# Side-chain replacements in a minibinder against a Planctomycetaceae protein

The target was a carboxypeptidase regulatory-like domain-containing protein from Planctomycetaceae, possibly a single domain of it.

Target sequence: MYLMSRQFCFMAIMLGASLCLPACSQQTGPERFRVSGTVTYEGEPVPAGSISFEPDSSKGNSGPGTLVEIHDGKFDTGTRKGVIEGAMIARIIGYDGVKLPESDLGKTIFPQKSVSLELPAEDSTQDIELTADK

Starting minibinder, 87 residues: QDYIPMSTDDGVAVQIRAKNGATIQIFVKNGKPTKARVMDKKGFNLKTYKVKSKKFKEMLKENQKNFSDDAKKIIEEVLGIDFSKLQ

Computed backbone of the complex, before any changes:
Amino acid sequence: MYLMSRQFCFMAIMLGASLCLPACSQQTGPERFRVSGTVTYEGEPVPAGSISFEPDSSKGNSGPGTLVEIHDGKFDTGTRKGVIEGAMIARIIGYDGVKLPESDLGKTIFPQKSVSLELPAEDSTQDIELTADK
Amino acid sequence: QDYIPMSTDDGVAVQIRAKNGATIQIFVKNGKPTKARVMDKKGFNLKTYKVKSKKFKEMLKENQKNFSDDAKKIIEEVLGIDFSKLQ
């Protein structure tokens, strides 16, 4: 019963996806703000990568996350796909940008880094400087 | 915290943390899952899979013990699969 029907699981996904995916561009959930900025590693722009902005539940925040791509050391969520305010953990993955058969972004250039942030209730710039020690 | 929905440029990604520290991001576009990015607990060895590929299904089968019950449910819901039928 719990997993009894692929129709039930599919309906739940479709309902959730339909309510979430098509409506997310209309901002029916928590307000989101544009976050943009730079990402460096050991002083050099990160060629390619991603940032996952995840609400930090250990500090009482909750809600959806936002995944944004890094291009030539820069990222910009835009306003439609912005980030909620409050305590965040930003998890950063960086790549050398040299496309491989099984990886469009190339090889990772550092272990995943986590940065604690407090995002304001407004559009903001977050410049992230990573080092091997952190 | 087994799973986080993430807004992306052209849709949504469902991010799942496995018990062994690995991360899986399943990308959904127009209501359909398309690809998954997988990374180990150190953030290395990213592989990108087409979600319909044999390699992806084998990865899920081989790693299902590393997913919590909640993570398995979300993966099954997003991908329309049943872990008990993966051989």
């Amino acid at each position: 019963m719990y997993l009894m029907s692929r129709q039930f699981c599919f309906m739940a996904i479709m309902l959730g996806a339909s309510l979430c995916l098509p409506a997310c561009s209309q901002q029916t959930g928590p307000e989101r703000f544009r976050v943009s900025g730079t990402v460096t590693y050991e002083g050099e722009p990160v060629p390619a990568g991603s940032i996952s902005f995840e609400p930090d539940s250990s500090k009482g925040n909750s809600g959806p996350g936002t995944l944004v791509e890094i291009h030539d050391g820069k990222f910009d969520t835009g306003t439609r796909k912005g980030v909620i305010e409050g305590a965040m953990i930003a998890r950063i993955i960086g790549y050398d940008g040299v496309k491989l058969p099984e990886s469009d972004l190339g090889k990772t250039i550092f272990p995943q880094k986590s940065v604690s942030l407090e995002l304001p209730a407004e559009d903001s710039t977050q410049d992230i400087e990573l080092t091997a020690d952190k | 915290q087994d799973y986080i929905p993430m807004s992306t440029d052209d849709g949504v990604a469902v991010q799942i943390r496995a018990k062994n520290g690995a991360t899986i991001q399943i990308f959904v576009k127009n209501g359909k899952p398309t690809k998954a990015r997988v990374m180990d607990k150190k953030g290395f060895n990213l592989k990108t899979y087409k979600v319909k590929s044999k390699k992806f299904k084998e990865m899920l089968k081989e790693n299902q013990k590393n997913f919590s019950d909640d993570a398995k449910k979300i993966i099954e819901e997003v991908l329309g699969i049943d872990f008990s039928k993966l051989q």

The site spanned several target strands and their neighboring loops. The binder's first strand paired, backbone to backbone, with target Gly65 and Leu67. Its fourth strand reached target Glu69 and Ile93, and the following loop lay against target Tyr95, Thr108, Phe110, Pro111 and Gln112.

All structures and binding effects here were computed, and only experiments could confirm them. Each design was made from, and compared with, the best binder so far, called the template.

## Design 1: position 77

Replacing binder glutamate 77 with alanine left predicted binding unchanged. Neither residue made a lasting target contact from this position in the second helix, so removing the charge apparently mattered little. The starting binder remained the template.

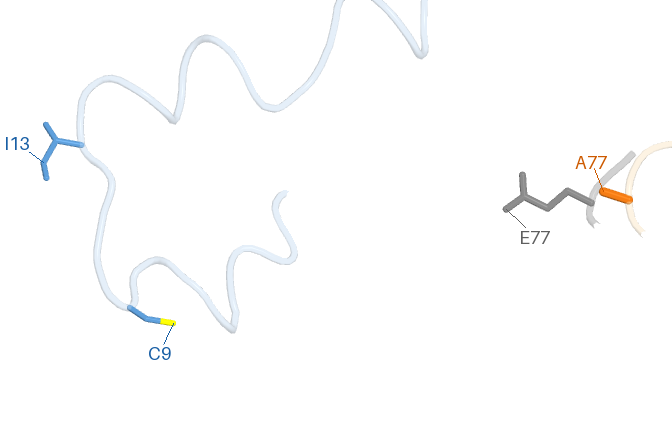
Glutamate 77 to alanine, with the old side chain in gray, the new one in orange, and target Cys9 and Ile13 in blue. Throughout, dashed lines are the polar contacts of just the one model drawn; the text goes by what most predictions agree on, which may be fewer bonds.

## Design 2: position 44

Predicted binding improved with phenylalanine 44 to methionine. In the binder loop, Phe44 had rested against target Thr108, Phe110 and Pro111. Met44 kept the contacts with Phe110 and Pro111, and its backbone formed a hydrogen bond to Thr108. Trading a rigid ring for a slimmer side chain may have let the loop settle more comfortably. This design became the template.

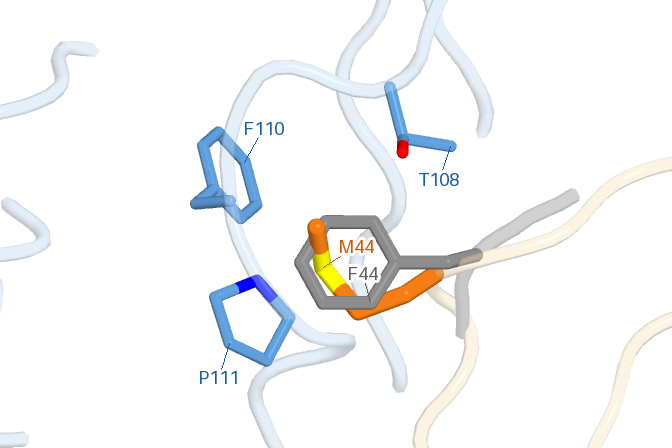
Phenylalanine 44 to methionine, beside target Thr108, Phe110 and Pro111.

## Design 3: position 44

Methionine 44 to isoleucine made no appreciable difference to predicted binding. Ile44 held on to target Pro111 but lost Phe110 and the hydrogen bond to Thr108. The backbone bond to target Gln112 passed from binder Lys42 to Gly43, and the backbone of binder Asp9 gained a bond to target Arg80. Methionine's extra contacts seemed dispensable, though the template kept Met44.

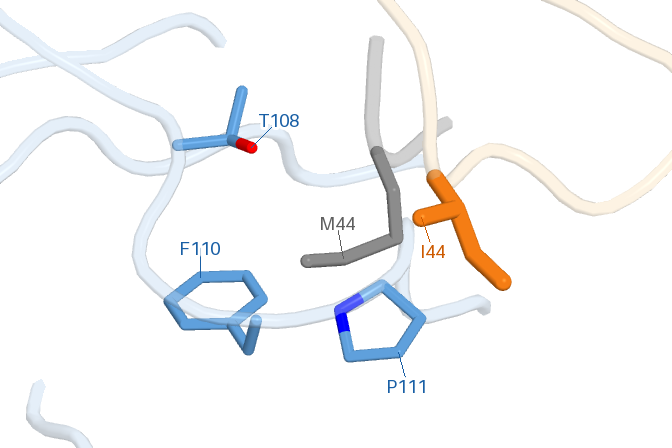
Methionine 44 to isoleucine, with target Thr108, Phe110 and Pro111.

## Design 4: position 39

With methionine 39 to glutamine, predicted binding was unchanged. From the binder's fourth strand, Gln39 lay against target Ile93 as methionine had, and added a hydrogen bond to target Tyr95. Binder Thr48 also gained one to the backbone of target Asp104. Such bonds may only repay the cost of taking polar groups out of water. The replacement was not kept.

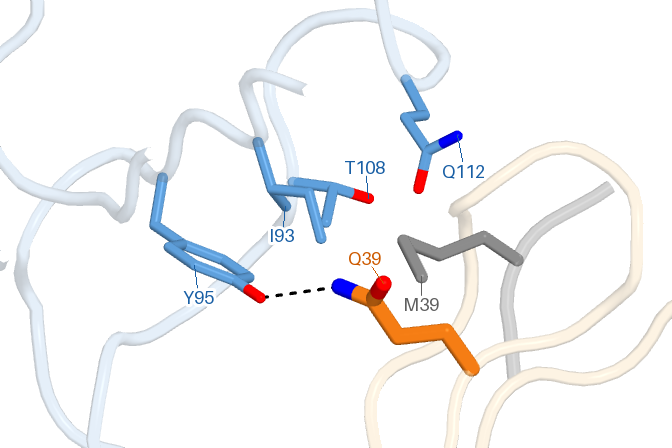
Methionine 39 to glutamine, among target Ile93, Tyr95, Thr108 and Gln112.

## Design 5: positions 5 and 55

Proline 5 to lysine, together with lysine 55 to leucine, improved predicted binding. Binder residue 5 kept its backbone hydrogen bond to target Gly65. In the first helix, Lys55 had only grazed target Glu102, and Leu55 made no persistent contact.

The contacts did not explain the gain. Removing proline might favor a regular strand, and leucine might stabilize the helix, but neither replacement was tested alone. Both entered the template.

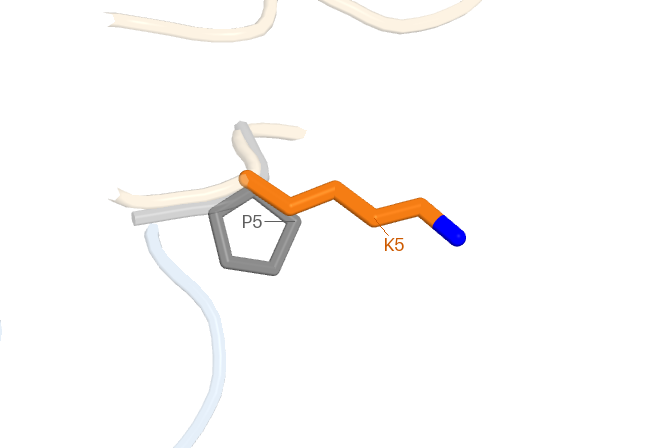
Proline 5 to lysine, with no target residue near enough to be drawn.

## Design 6: position 6

Predicted binding was sharply reduced by methionine 6 to isoleucine. In the binder's first strand, Met6 had lain across target Ser52, Gly65, Thr66 and Leu67. Ile6 no longer reached Ser52, and neighboring binder Lys5 lost its backbone bond to Gly65. Isoleucine branches right next to the backbone, which may have fitted poorly where the strands met. Met6 stayed.

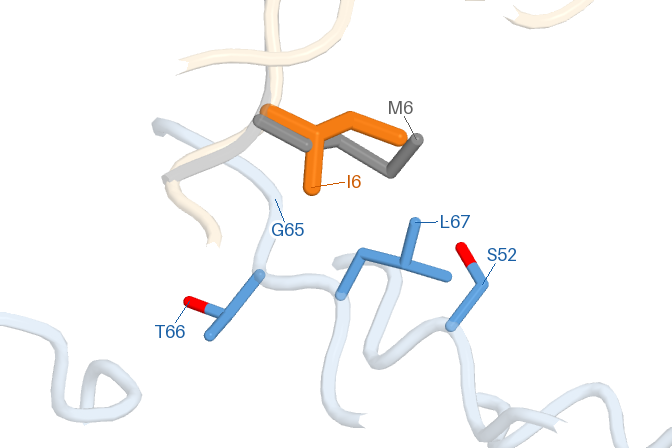
Methionine 6 to isoleucine, with the old binder overlaid on the new pose and target Ser52, Gly65, Thr66 and Leu67 drawn.

## Design 7: position 25

Glutamine 25 to glutamate reduced predicted binding. Both residues, on the binder's third strand, only brushed target Ser52 and Leu67. However, hydrogen bonds were lost between binder Lys5 and target Gly65, and between binder Gln15 and target Glu54. A new negative charge was plausibly unwelcome near a leucine and an acidic part of the site. The design was dropped.

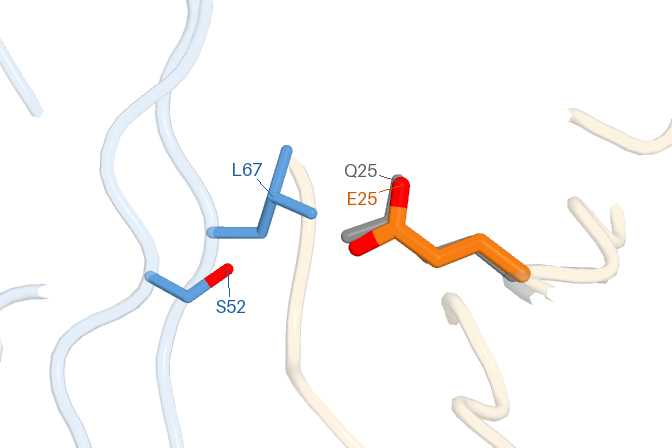
Glutamine 25 to glutamate, near target Ser52 and Leu67.

## Design 8: position 44

Predicted binding held steady with methionine 44 to valine. The smaller Val44 lost target Phe110, kept Pro111, and met Thr108 through a backbone hydrogen bond instead of packing. The bond to target Gln112 again moved from binder Lys42 to Gly43. A long side chain appeared unnecessary here, and the template was left as it was.

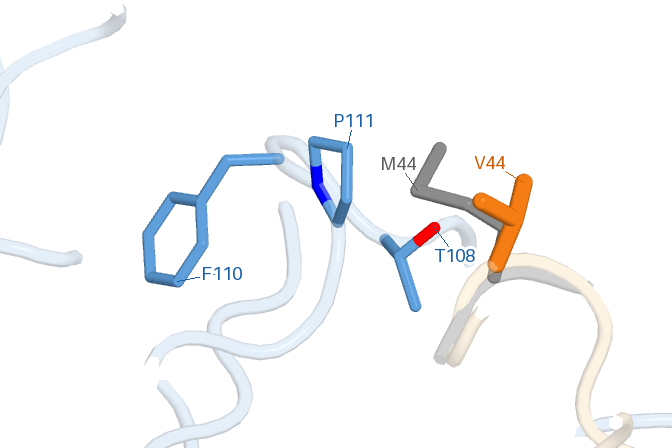
Methionine 44 to valine, next to target Thr108, Phe110 and Pro111.

## Design 9: position 43

Replacing glycine 43 with leucine greatly reduced predicted binding. Binder Gly43 had lightly touched target Thr108, Phe110, Pro111 and Gln112. Leu43 held no lasting contact, and binder Lys42 lost its backbone bond to Gln112. Glycine takes little room and permits backbone angles that other residues resist, and the loop probably needed one or both properties. Gly43 was retained.

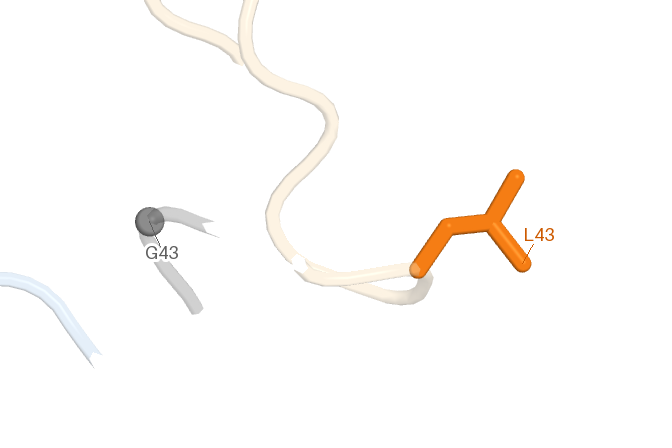
Glycine 43 to leucine, with the old binder overlaid on the new pose and no target residue within drawing range.

## Design 10: positions 5 and 45

Lysine 5 to serine, combined with asparagine 45 to glycine, left predicted binding where it had been. Binder Ser5 preserved the backbone bond to target Gly65, and binder Gly45 skimmed target Thr108 as asparagine had. Neither original side chain seemed essential, although opposing effects could have cancelled. Neither replacement was adopted.

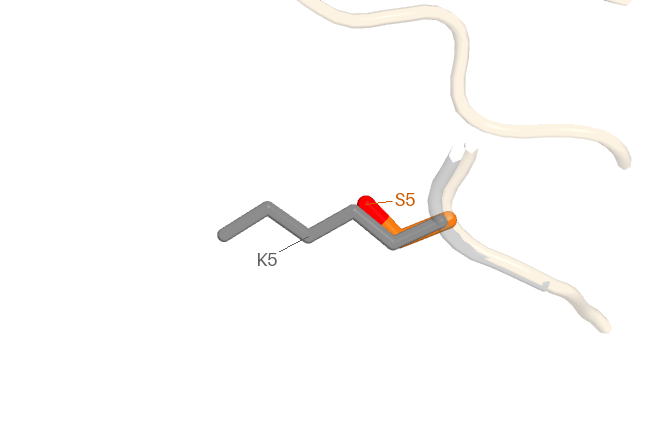
Lysine 5 to serine, with no target residue close enough to show.

## Design 11: positions 6 and 27

After methionine 6 to arginine and phenylalanine 27 to methionine, predicted binding was unchanged. The binder shifted on the target. Of methionine's contacts, Arg6 kept only target Leu67, while binder residue 27 left Leu67 and just grazed target Asp104. Binder Lys5 and Ser7 lost their backbone bonds to target Gly65, Ser7 lost its bond to target Arg32, and binder Asp2 approached the like-charged target Glu54.

Binder Ile4 now lay against target Thr66 and Leu67, perhaps compensating. Because the pose moved, the result said little about either replacement in the original arrangement. The template stood.

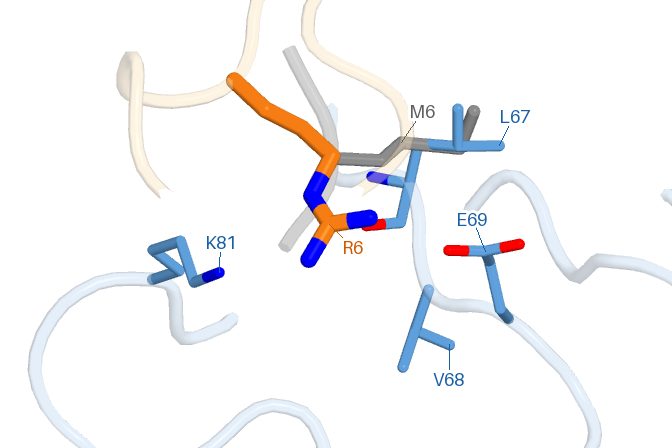
Methionine 6 to arginine, with the old binder overlaid on the new pose, beside target Leu67, Val68, Glu69 and Lys81.

## Design 12: position 46

Leucine 46 to arginine lowered predicted binding. From the binder loop, Arg46 packed against target Tyr95 as leucine had and added a hydrogen bond to it, while binder Met6 lost touch with target Ser52. The new bond may not have covered the cost of placing a charge in a largely nonpolar contact. Leu46 was kept.

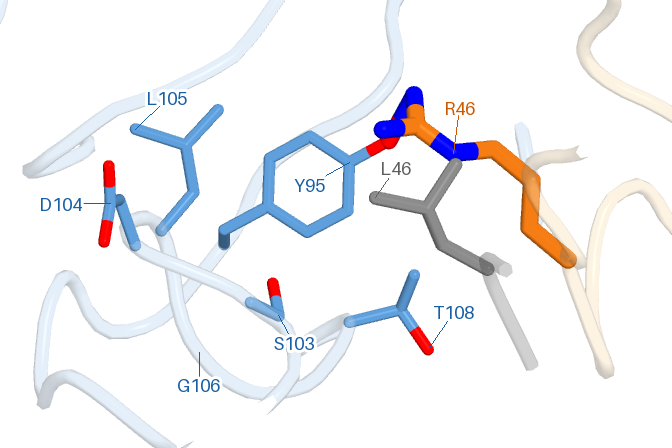
Leucine 46 to arginine, among target Tyr95, Ser103, Asp104, Leu105, Gly106 and Thr108.

## Design 13: positions 5 and 44

No real change in predicted binding followed lysine 5 to serine with methionine 44 to lysine. Binder Ser5 kept the backbone bond to target Gly65. Binder Lys44 retained only target Pro111, presumably through its hydrocarbon stem. The bond to target Gln112 switched from binder Lys42 to Gly43, and binder Met6 lost target Ser52. Position 44 seemed to tolerate even a charge, at least in this pairing. The design was not carried forward.

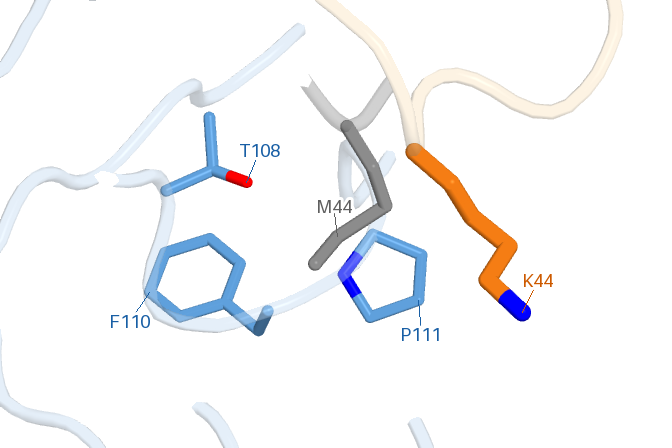
Methionine 44 to lysine, with target Thr108, Phe110 and Pro111.

## Design 14: position 46

Predicted binding was about the same with leucine 46 to tryptophan. The large ring left target Tyr95 for Ile93 and Thr108, and binder Met39 lost its own contact with Ile93. Binder Arg37 exchanged a salt bridge with target Glu69 for a hydrogen bond to target Ser50, and binder Gly43 took over from Lys42 at target Gln112. Nonpolar bulk seemed acceptable, but it rearranged the contacts without net benefit. The template kept leucine.

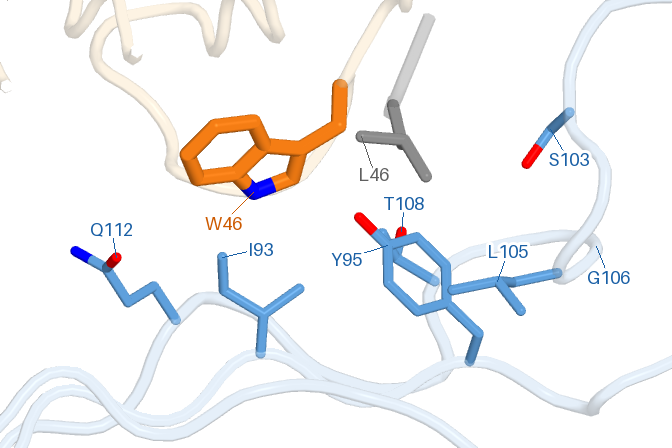
Leucine 46 to tryptophan, surrounded by target Ile93, Tyr95, Ser103, Leu105, Gly106, Thr108 and Gln112.

## Design 15: position 7

Serine 7 to tyrosine greatly improved predicted binding. In the binder's first strand, Ser7 had hydrogen-bonded to target Arg32. Tyr7 instead packed against target Arg32, Pro64 and Lys81, while preserving the backbone pairing with Gly65 and Leu67. An aromatic ring can sit well against proline and the long stems of basic residues, which probably contributed.

Farther away, the backbones of binder Gly43 and Leu46 gained hydrogen bonds to target Tyr95, and Leu46 reached target Leu105. Binder Met6 lost target Ser52 and binder Met44 lost target Phe110. This design became the template.

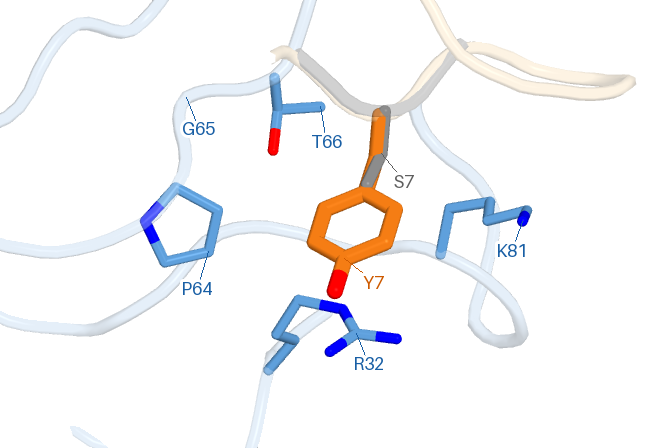
Serine 7 to tyrosine, with target Arg32, Pro64, Gly65, Thr66 and Lys81.

## Design 16: position 7

Predicted binding fell steeply with tyrosine 7 to phenylalanine. Binder Phe7 kept the same packing partners and backbone bonds as tyrosine. Elsewhere, binder Gly43 lost its bond to target Tyr95 and binder Arg37 lost target Leu105. Binder Met44 traded packing on target Thr108 for a backbone bond and regained Phe110, and binder Asp9 formed a salt bridge with target Lys81.

The local contacts did not account for the loss. Only a hydroxyl had been removed, so its polarity may have suited the charged surroundings, although no hydrogen bond from it was seen. Tyr7 stayed.

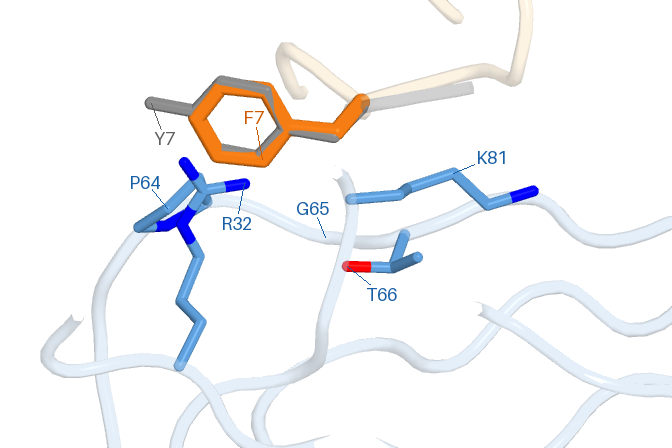
Tyrosine 7 to phenylalanine, beside target Arg32, Pro64, Gly65, Thr66 and Lys81.

## Design 17: positions 17 and 42

Arginine 17 to glutamine, paired with lysine 42 to serine, reduced predicted binding. Gln17, on the binder's second strand, removed a positive charge from near target Arg91. Binder Ser42 only brushed target Pro111, leaving the backbone bond with target Gln112 to binder Gly43. Binder Met6 and Gln25 gained contacts with target Ser52.

However, binder Lys35 and Arg37 lost salt bridges with target Asp104, and Arg37 also left Leu105. These losses may have outweighed any relief of repulsion, though neither replacement could be singled out. Both were discarded.

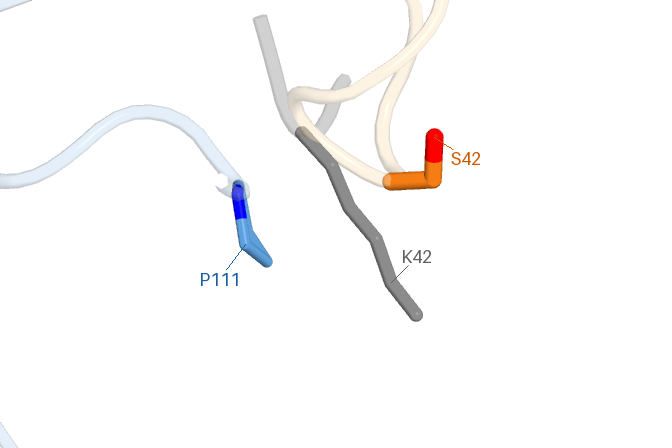
Lysine 42 to serine, near target Pro111.

## Design 18: positions 7 and 47

Tyrosine 7 to phenylalanine with lysine 47 to arginine strongly reduced predicted binding. Binder Phe7 again kept tyrosine's contacts. On the binder's fifth strand, Arg47 turned a glancing contact with target Glu102 into packing and a salt bridge. Binder Met44 changed contacts as in design 16, while backbone bonds from binder Gly43 to target Tyr95 and from binder Asn45 to target Thr108 disappeared.

Phe7 alone had already caused a large loss, so it was the likely cause, and the new salt bridge did not rescue it. The template was retained.

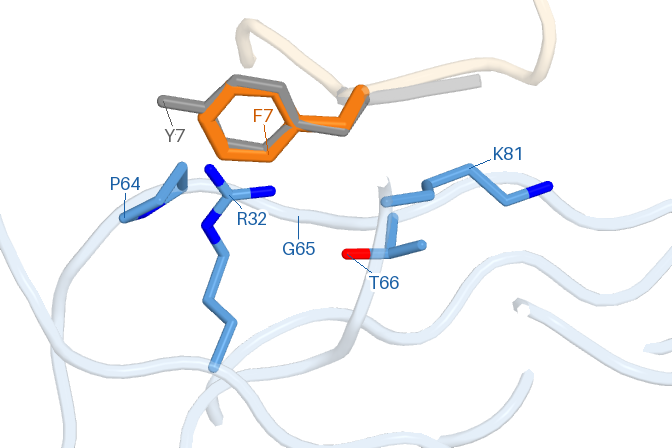
Tyrosine 7 to phenylalanine, shown with target Arg32, Pro64, Gly65, Thr66 and Lys81.

## The final binder and what the target favored

Design 15 was the best overall, with a confidently modelled interface and much better predicted binding than the start. It carried proline 5 to lysine, serine 7 to tyrosine, phenylalanine 44 to methionine and lysine 55 to leucine.

Final sequence: QDYIKMYTDDGVAVQIRAKNGATIQIFVKNGKPTKARVMDKKGMNLKTYKVKSKLFKEMLKENQKNFSDDAKKIIEEVLGIDFSKLQ

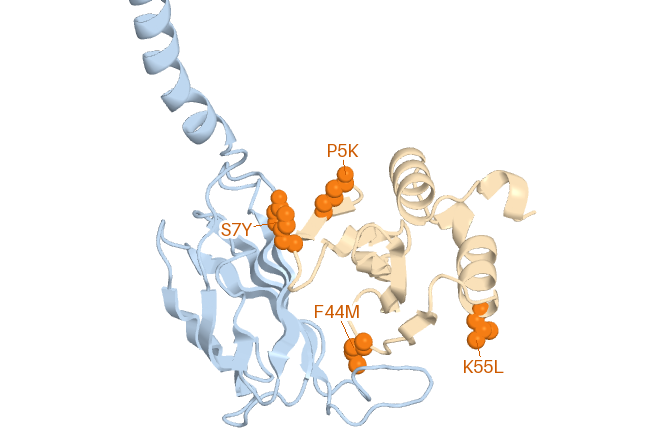
The final complex, with the target in pale blue, the binder in pale orange, and side chains that differ from the start as orange spheres.

The predictions favored a binder strand paired with target Gly65 and Leu67, carrying methionine at position 6 and tyrosine at position 7, whose ring lay against target Arg32, Pro64 and Lys81. Lysine and serine both appeared acceptable at binder position 5.

In the binder loop, they favored glycine at 43 and a nonpolar residue at 46, where leucine met target Tyr95 and Leu105. Position 44, against target Pro111, accepted several nonaromatic side chains, with methionine preferred to phenylalanine. Binder Lys35 and Arg37 supplied positive charge opposite target Asp104, with Arg37 also reaching Glu69, and binder Thr48 hydrogen-bonded to target Glu102 and Asp104, though these positions were never varied.

The predictions argued against isoleucine at binder position 6, phenylalanine in place of Tyr7, glutamate at 25, leucine at 43, arginine at 46, and combining Gln17 with Ser42. An added hydrogen bond or salt bridge was not, by itself, a reliable sign of better predicted binding.